Mutating a nanobody against a bacterial nucleoside deaminase

The target is a bacterial nucleoside deaminase, or possibly one domain of it: MNFTDEKFLRQAIAIAKRARDKGNHPFGAVLVNESGVVLLEGENTVNTEHDATGHAEMNLVRAACKIYDAATLAKCTLYSSTEPCPMCAGAIFWSGIGRVVYALSEAELYAFAPDSENKLPLGCREILAHGGRAVEVIGPAMEDEARVVHVGFWEK

The starting binder is a nanobody, numbered sequentially along its chain: QVQLQESGGGLVQAGGSLRLSCAASGQTDGIYYMGWFRQAPGKEREFVALIALILGFTYYADSVQGRFTISRDNAETTVYLQMNSLKPEDTAVYYCAASLSSRIYSFDDLEYWGQGTQVTVSS

Co-folded model of the target and the binder:
């Protein structure tokens, strides 16, 4: 984890707050190229678009694949405020994105709603490690900052 | 240990404004969250606003969104609640609260509480 990665994780966390303020789930993501340029942002739109798949990473990957080829995406980093779920990990794999950095772990996220049955407890590092293409995974990181956006959101 | 002292309560006409202050003393360097709660006679204490001091993120109850603003003084651990467009239903004792833990899950998890300050909004 370097200073540049922490900067972009904070941007993802700020996007998560923006999603929450709109009434969506508090998740945000940023796509950054090898030169440190932000190419795209993604935020959760599950509630405002009535789309169960409207995760921050999904929205970002879907947009990125319309604009950039796999060779370009292989040199990019996706920064996520929270560990990608199994659906989003799969999307990241198919997109060709070469590097994933995430802040809040799935385990820490699930601690906000310990009695919920809406959990897919399989880590993105494990999922991506089964793929035929190497994807660098860095995280968890900055969890004291990353958890802030979830306080008071997931109460039964 | 942290001690919290509220000030700025009083009587105000409906539609008016009031600014509450909460000064923290003691082990203030470790405060992660500060917030405001209120309790009207015969009702349960309810969440009003929270600020996460590490990032400056703010949260509001639906009933006050757009009318109240929580903010802080960077030089001291003092938090303010600016209350605009006040309504008679905002009448309550307002409590400041704080947490020294980054690992809260709910707005109700704050561990330190002030004595409260009365806000009365006349119609």
């Amino acid at each position: 984890m370097n200073f540049t990665d922490e900067k972009f994780l904070r941007q993802a966390i700020a996007i998560a707050k923006r999603a929450r303020d709109k009434g969506n789930h508090p998740f945000g993501a940023v796509l950054v190229n090898e030169s440190g340029v932000v190419l795209l942002e993604g935020e959760n739109t599950v509630n405002t678009e009535h789309d169960a798949t409207g995760h921050a990473e999904m929205n970002l990957v879907r947009a990125a694949c319309k604009i950039y080829d796999a060779a370009t995406l292989a040199k990019c980093t996706l920064y996520s405020s929270t560990e990608p779920c199994p659906m989003c990990a799969g999307a990241i794999f198919w997109s060709g994105i070469g590097r994933v950095v995430y802040a809040l772990s799935e385990a820490e996220l699930y601690a906000f709603a310990p009695d919920s049955e809406n959990k897919l407890p399989l880590g993105c590092r494990e999922i991506l490690a089964h793929g035929g293409r190497a994807v660098e995974v860095i995280g968890p990181a900055m969890e004291d900052e990353a958890r802030v956006v979830h306080v008071g959101f997931w109460e039964k | 240990q942290v001690q919290l002292q509220e000030s700025g309560g009083g009587l105000v006409q409906a539609g008016g404004s009031l600014r509450l202050s909460c000064a923290a003393s003691g082990q203030t360097d470790g405060i992660y969250y500060m917030g405001w709660f209120r309790q009207a006679p015969g009702k349960e204490r309810e969440f009003v606003a929270l600020i996460a001091l590490i990032l400056g993120f703010t949260y509001y109850a639906d009933s006050v969104q757009g009318r109240f603003t929580i903010s802080r003084d960077n030089a001291e651990t003092t938090v303010y609640l600016q209350m605009n467009s006040l309504k008679p239903e905002d009448t309550a004792v307002y409590y400041c609260a704080a947490s020294l833990s980054s690992r809260i899950y709910s707005f109700d998890d704050l561990e330190y509480w002030g004595q409260g300050t009365q806000v009365t909004v006349s119609s």

All structures and binding effects here are predicted by computer, not measured in a laboratory.

Would you expect arginine in place of the binder's Ser106 to destabilise the complex? No, it is predicted to stabilise it greatly. Serine at this CDR3 position only grazes the target's Val151 and Gly152. Arginine hydrogen-bonds to the backbone of Glu155, further along the same target loop, so its extra reach probably explains the gain. This variant becomes the running best.

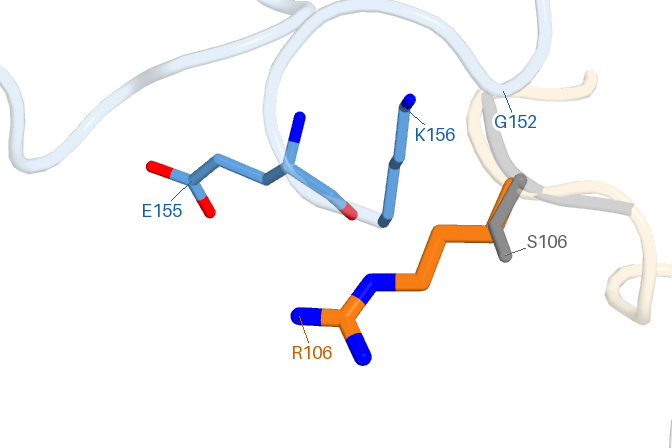
Arginine in place of Ser106 near the target's Gly152, Glu155 and Lys156, with the old side chain gray, the new one orange and target residues blue. Here and below, any dashes link polar atoms that lie close in one sampled model; the description keeps to bonds found in a majority of the models.

Can I order aspartate in place of the binder's Arg103 without worrying about losing binding? No, predicted binding drops sharply. This CDR3 arginine forms a salt bridge with the target's Glu108 and lies against Arg147, despite their like charges. The variant has no reliable pose, but a short acid would plausibly forfeit the bridge and repel Glu108. Arg103 stays.

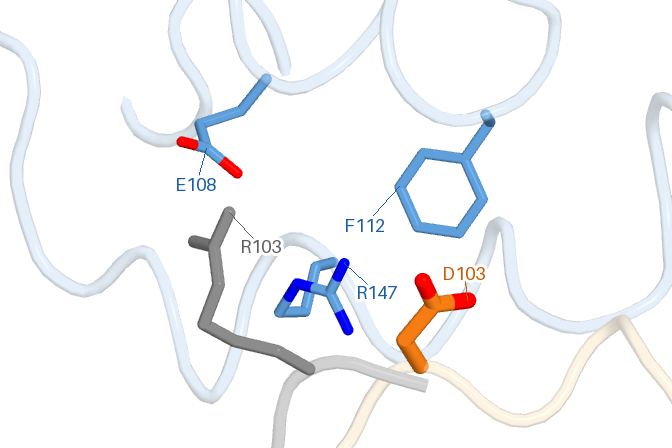
Aspartate in place of Arg103, overlaid on the earlier pose, with the target's Glu108, Phe112 and Arg147.

Does the binder hold on more tightly with arginine in place of Leu55? Seemingly not; its predicted grip loosens. Leucine, in CDR2, rests against the target's Glu145. Arginine forms salt bridges with Asp144 and Glu145 but approaches the positive Arg10. The binder's Tyr32 and Tyr33 gain hydrogen bonds to Asp144, while Tyr33, Ile54 and Phe57 lose packing. Repulsion and disturbed packing may outweigh the new bonds, and the mutation is dropped.

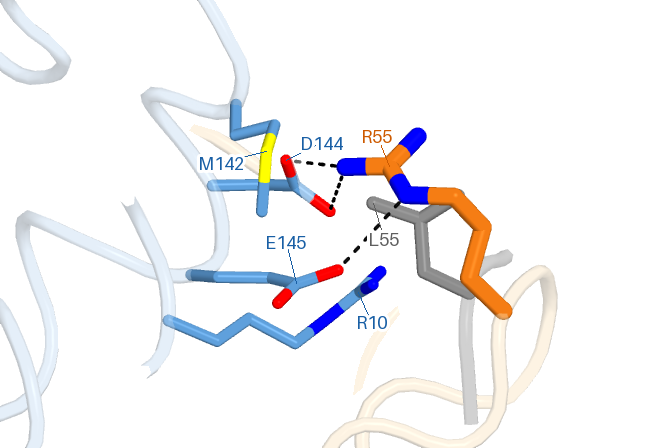
Arginine in place of Leu55, with the old binder overlaid on the new pose, near the target's Arg10, Asp144 and Glu145.

What happens to predicted affinity with phenylalanine in place of the binder's Tyr105 and leucine in place of Phe107? It falls steeply. In CDR3, residue 105 still touches the target's Ala111 and Phe112 and keeps its backbone hydrogen bond to Gly152, while residue 107 still meets Val151 and Gly152. These unchanged contacts do not explain the loss, and this round cannot apportion it. The pair is discarded.

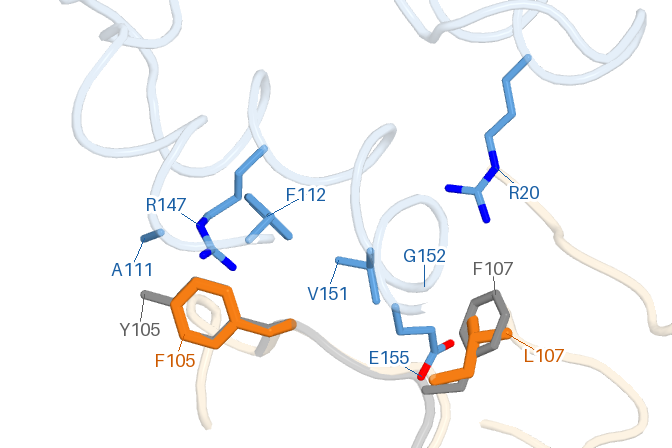
Phenylalanine in place of Tyr105 and leucine in place of Phe107, with the target's Ala111, Phe112, Val151 and Gly152.

Tyrosine in place of the binder's Phe57, with histidine in place of Arg106: keep or toss? Toss; predicted binding worsens. Phe57, in CDR2, lies against the target's Ile13, Lys17 and Val148, and tyrosine trades Ile13 for Val149. Histidine gives up the hydrogen bond to Glu155, bonding to the backbone of Trp154 and touching Lys156 instead. Either a hydroxyl on a greasy patch or the missing arginine could be responsible.

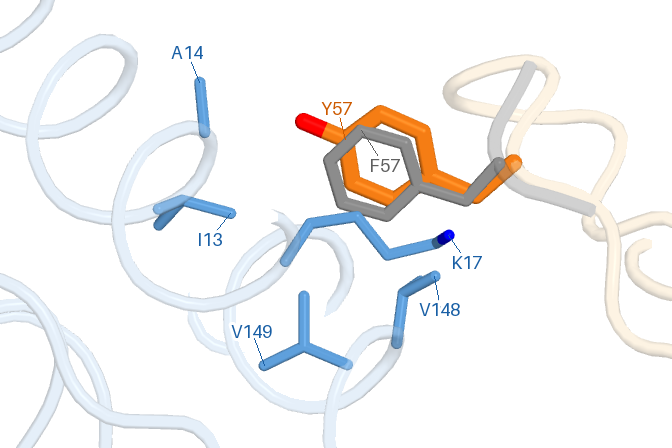
Tyrosine in place of Phe57, with the target's Ile13, Lys17, Val148 and Val149.

How would you characterise the impact on the bound state of asparagine in place of the binder's Tyr32 and histidine in place of Phe57? The modelled bound state is strongly destabilised. Tyr32, in CDR1, only brushes the target's Asp144, and asparagine makes no lasting contact. Histidine keeps Lys17 but loses Ile13 and Val148. That lost hydrophobic packing is a plausible cause, though the mutations are not tested separately. Neither is kept.

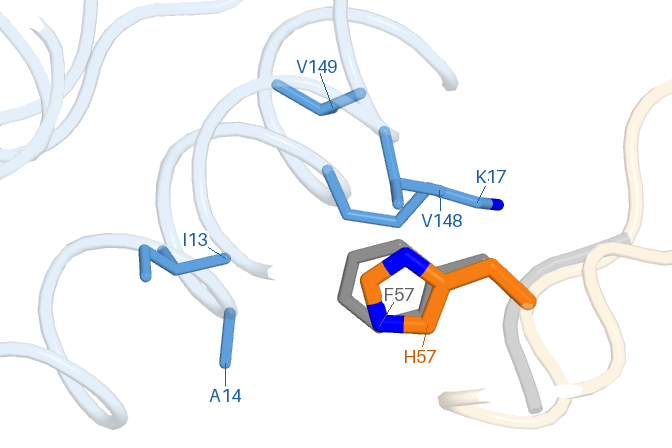
Histidine in place of Phe57, with the target's Ile13, Lys17 and Val148.

Would you expect arginine in place of the binder's Ile104 and glutamate in place of Tyr105 to destabilise the complex? Yes, severely, according to the prediction. Ile104 leans on the target's Val151 and hydrogen-bonds through its backbone to Arg147, while Tyr105 covers Ala111 and Phe112. No dependable pose emerges for the variant. Charges probably suit these nonpolar surfaces poorly, and the running best stands.

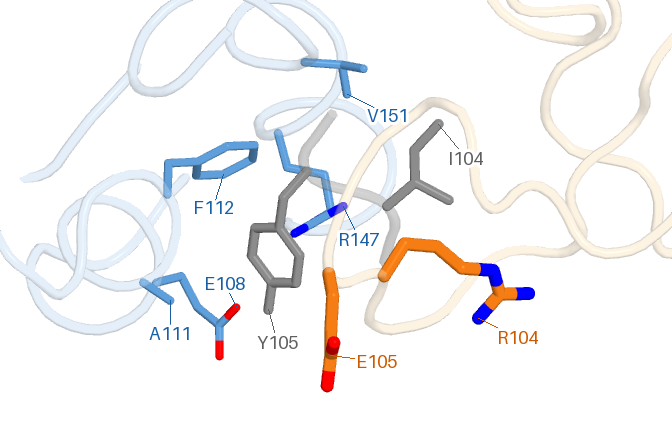
Arginine in place of Ile104 and glutamate in place of Tyr105, overlaid on the earlier pose, with the target's Ala111, Phe112, Arg147 and Val151.

Can I order phenylalanine in place of the binder's Tyr105, on its own, without losing binding? Yes, predicted binding holds about steady. The ring still meets the target's Ala111 and Phe112, and the backbone still bonds to Gly152, so the hydroxyl appears dispensable. This points to Leu107, alone or in combination, as the source of the earlier pair's loss. With no gain, the running best is unchanged.

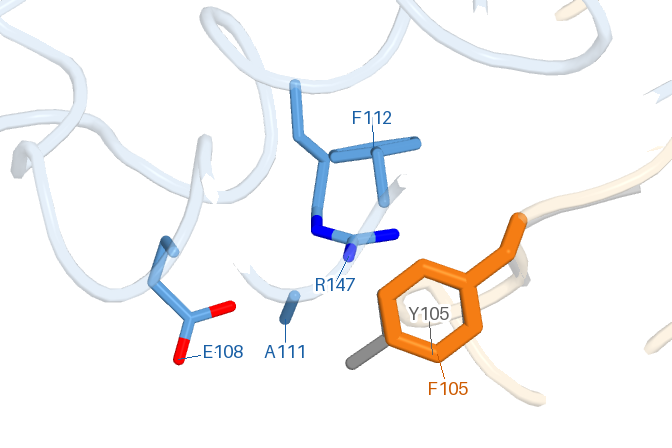
Phenylalanine in place of Tyr105, with the target's Glu108, Ala111 and Phe112.

Does the binder grip more tightly with glutamate in place of Phe57 and methionine in place of Arg106? Seemingly not; its predicted hold is far weaker, and its position on the target becomes uncertain. The mutations remove both the ring lying on the target's Ile13, Lys17 and Val148 and the side chain that bonds to Glu155. Either loss could matter, and both original residues stay.

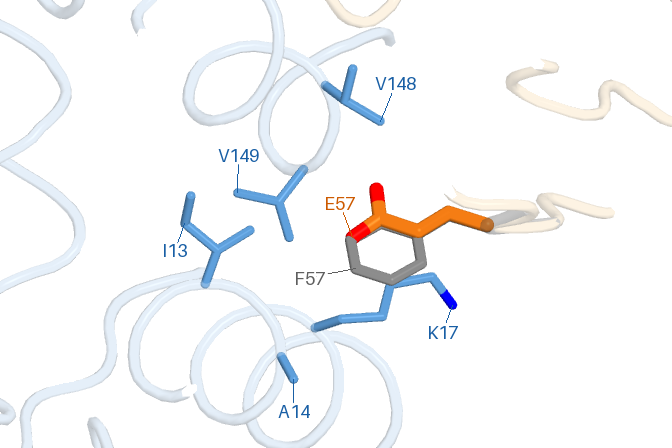
Glutamate in place of Phe57, overlaid on the earlier pose, with the target's Ile13, Lys17 and Val148.

How does predicted affinity change with asparagine in place of the binder's Leu55 and tyrosine in place of Arg103? It falls. Asparagine only skims the target's Glu145, where leucine sits snugly, and Val148. Tyrosine keeps the packing against Arg147 but loses the salt bridge to Glu108. The binder's Ile54 gains contact with Asp144, apparently too little to compensate, and the pair is set aside.

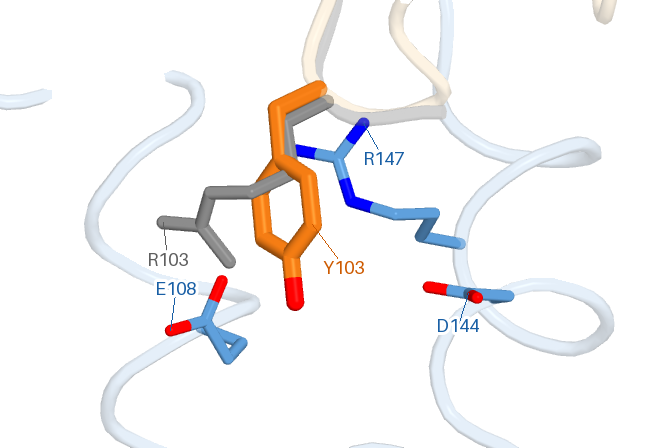
Tyrosine in place of Arg103, with the target's Glu108, Asp144 and Arg147.

Leucine in place of the binder's Tyr59, with phenylalanine in place of Ile104: keep or toss? Toss; predicted binding is much worse. Tyr59, in CDR2, lies along the target's Lys17 and Arg20 and hydrogen-bonds to the backbone of Val148, while Ile104 rests on Val151. Leucine may cover too little, or phenylalanine may crowd its site, but without a trustworthy pose both remain guesses.

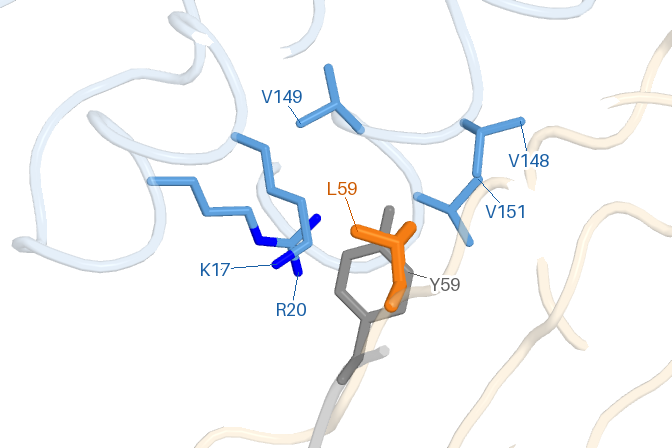
Leucine in place of Tyr59, with the target's Lys17, Arg20 and Val148.

What do methionine in place of the binder's Leu55 and phenylalanine in place of Tyr105 do to the bound state? They are predicted to stabilise it. Methionine keeps the contact with the target's Glu145 and also reaches Ile13 and Val148, while the contacts at 105 are unchanged. The binder's Tyr32 gains a hydrogen bond to Asp144, and Ile54 settles against that residue too. Since Phe105 alone is neutral, the flexible, nonpolar methionine probably supplies the gain. Both mutations enter the running best.

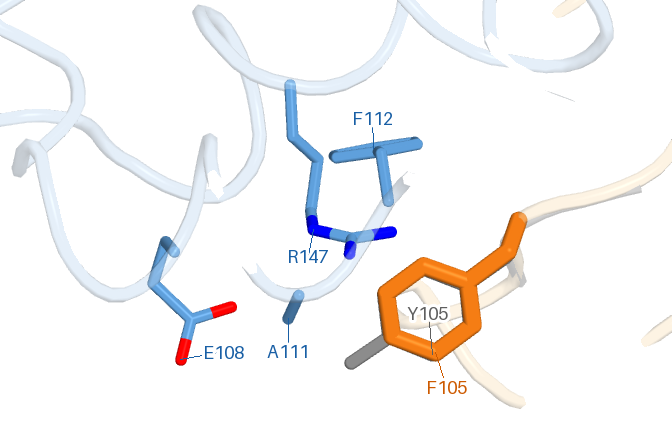
Phenylalanine in place of Tyr105, shown with the target's Ala111, Phe112 and Arg147.

Would you expect valine in place of the binder's Tyr59 to destabilise the complex? Yes, and the predicted loss is large. Valine hardly reaches the target's Arg20 and gives up both the Lys17 contact and the hydrogen bond to Val148. The binder's Met55 and Phe57 also lose Ile13, and Tyr32 loses its bond to Asp144. Valine seems too short to support this part of the interface and is not kept.

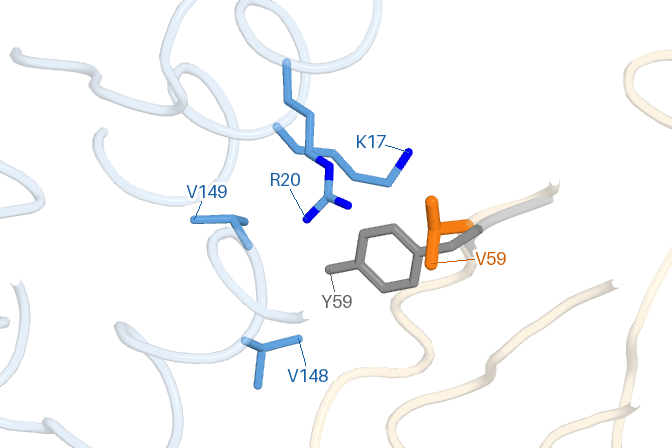
Valine in place of Tyr59, with the target's Lys17, Arg20 and Val148.

Can I order phenylalanine in place of the binder's Tyr59 without worrying about binding? Yes, predicted binding improves. The hydrogen bond to the target's Val148 disappears, but the ring stays on Lys17 and Arg20 and now packs against Val148 and Val149. Taken with the valine result, this suggests that the ring matters more than the hydroxyl. Phe59 joins the running best.

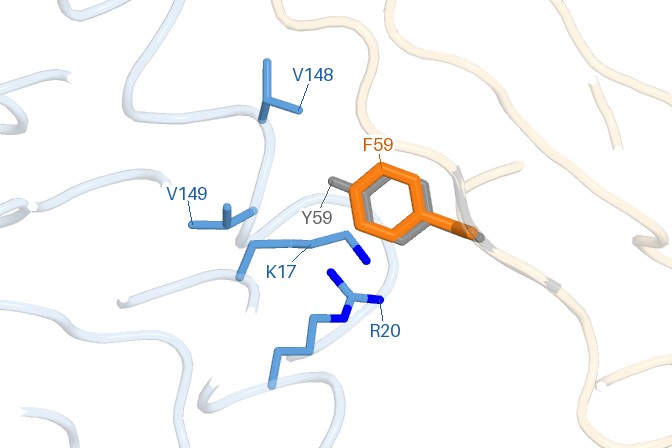
Phenylalanine in place of Tyr59, with the target's Lys17, Arg20, Val148 and Val149.

Does the binder hold on more tightly with arginine in place of Ile54? Seemingly not; its predicted grip stays similar. Isoleucine, in CDR2, touches the target's Asp144 and Glu145, yet arginine forms no stable contact despite those nearby acids. The isoleucine's packing therefore seems to add little. The running best retains Ile54.

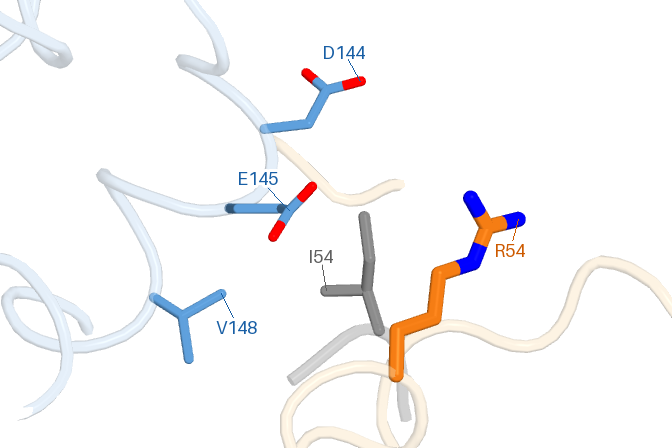
Arginine in place of Ile54, with the target's Asp144, Glu145 and Val148.

What change in predicted affinity follows from isoleucine in place of the binder's Ala52? It declines. Both side chains touch the target's Val148 from CDR2, but the larger one seems to displace its neighbours. The binder's Ile54 loses Asp144 and Glu145, and Phe59 loses Val148, although Tyr32 gains packing on Val148 and a bond to the Asp144 backbone. Alanine stays.

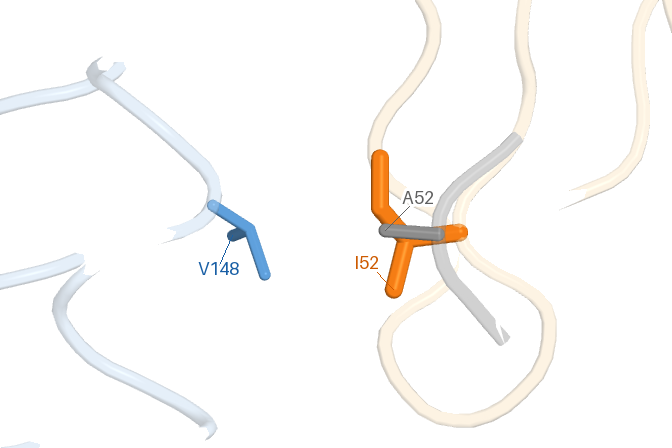
Isoleucine in place of Ala52, with the target's Val148.

Isoleucine in place of the binder's Tyr33, with tryptophan in place of Phe107: keep or toss? Toss; predicted binding weakens. Tyr33, in CDR1, rests on the target's Val151, whereas isoleucine merely brushes Val148. Tryptophan keeps Val151 and Gly152 and adds Arg20. The binder's Tyr32 gains contacts with Asp144 and Val148, but Met55 loses packing on Val148, Arg103 on Arg147 and Arg106 on Lys156. Either mutation could drive this rearrangement.

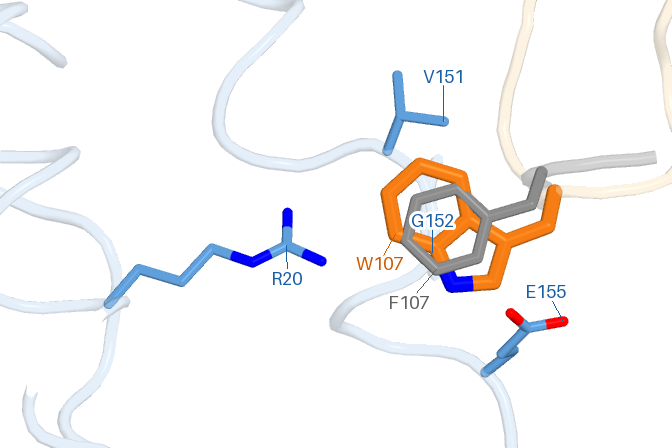
Tryptophan in place of Phe107, with the target's Arg20, Val151 and Gly152.

How would you characterise the impact of serine in place of the binder's Phe107 on the bound state? The computed bound state is destabilised. Serine scarcely reaches the target's Val151 and Gly152, and the binder's neighbouring Arg106 loses contact with Lys156. The flat ring probably fits this loop in a way that neither serine nor leucine reproduces, so Phe107 stays.

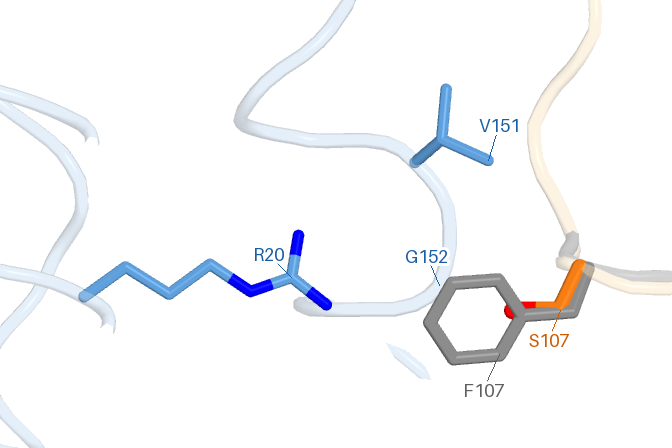
Serine in place of Phe107, with the target's Arg20, Val151 and Gly152.

The best design overall carries Met55, Phe59, Phe105 and Arg106. It has a confidently modelled interface and is predicted to bind far better than the starting nanobody: QVQLQESGGGLVQAGGSLRLSCAASGQTDGIYYMGWFRQAPGKEREFVALIALIMGFTFYADSVQGRFTISRDNAETTVYLQMNSLKPEDTAVYYCAASLSSRIFRFDDLEYWGQGTQVTVSS

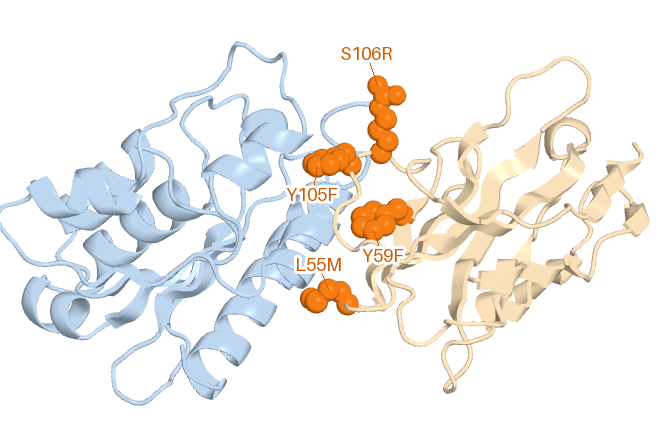
The whole final complex, with the target pale blue, the binder pale orange and the side chains that differ from the start as orange spheres.

What does this target want from a binder? The predictions favor nonpolar cover on the helical surface around its Ile13, Lys17, Arg20, Val148 and Val149. On the binder, that means phenylalanines at 57 and 59, a flexible methionine at 55 and a small alanine at 52. They also favor an aromatic ring at 105 against the target's Ala111 and Phe112, and Tyr33, Ile104 and Phe107 around its Val151, although the evidence for 33 and 104 comes only from paired mutations.

Positive charge is favored at binder position 103, opposite the target's Glu108, and at 106, where arginine ends up lying against Glu155 and Lys156. The binder's Ser102 and the backbone of residues 58, 104 and 105 supply hydrogen bonds, while position 54 appears tolerant. The predictions argue against an acid at 103, extra bulk at 52, losing the ring at 59 or 107, and probably polar or charged side chains on the nonpolar patches. A nearby target acid is not reason enough to add arginine, as positions 54 and 55 show.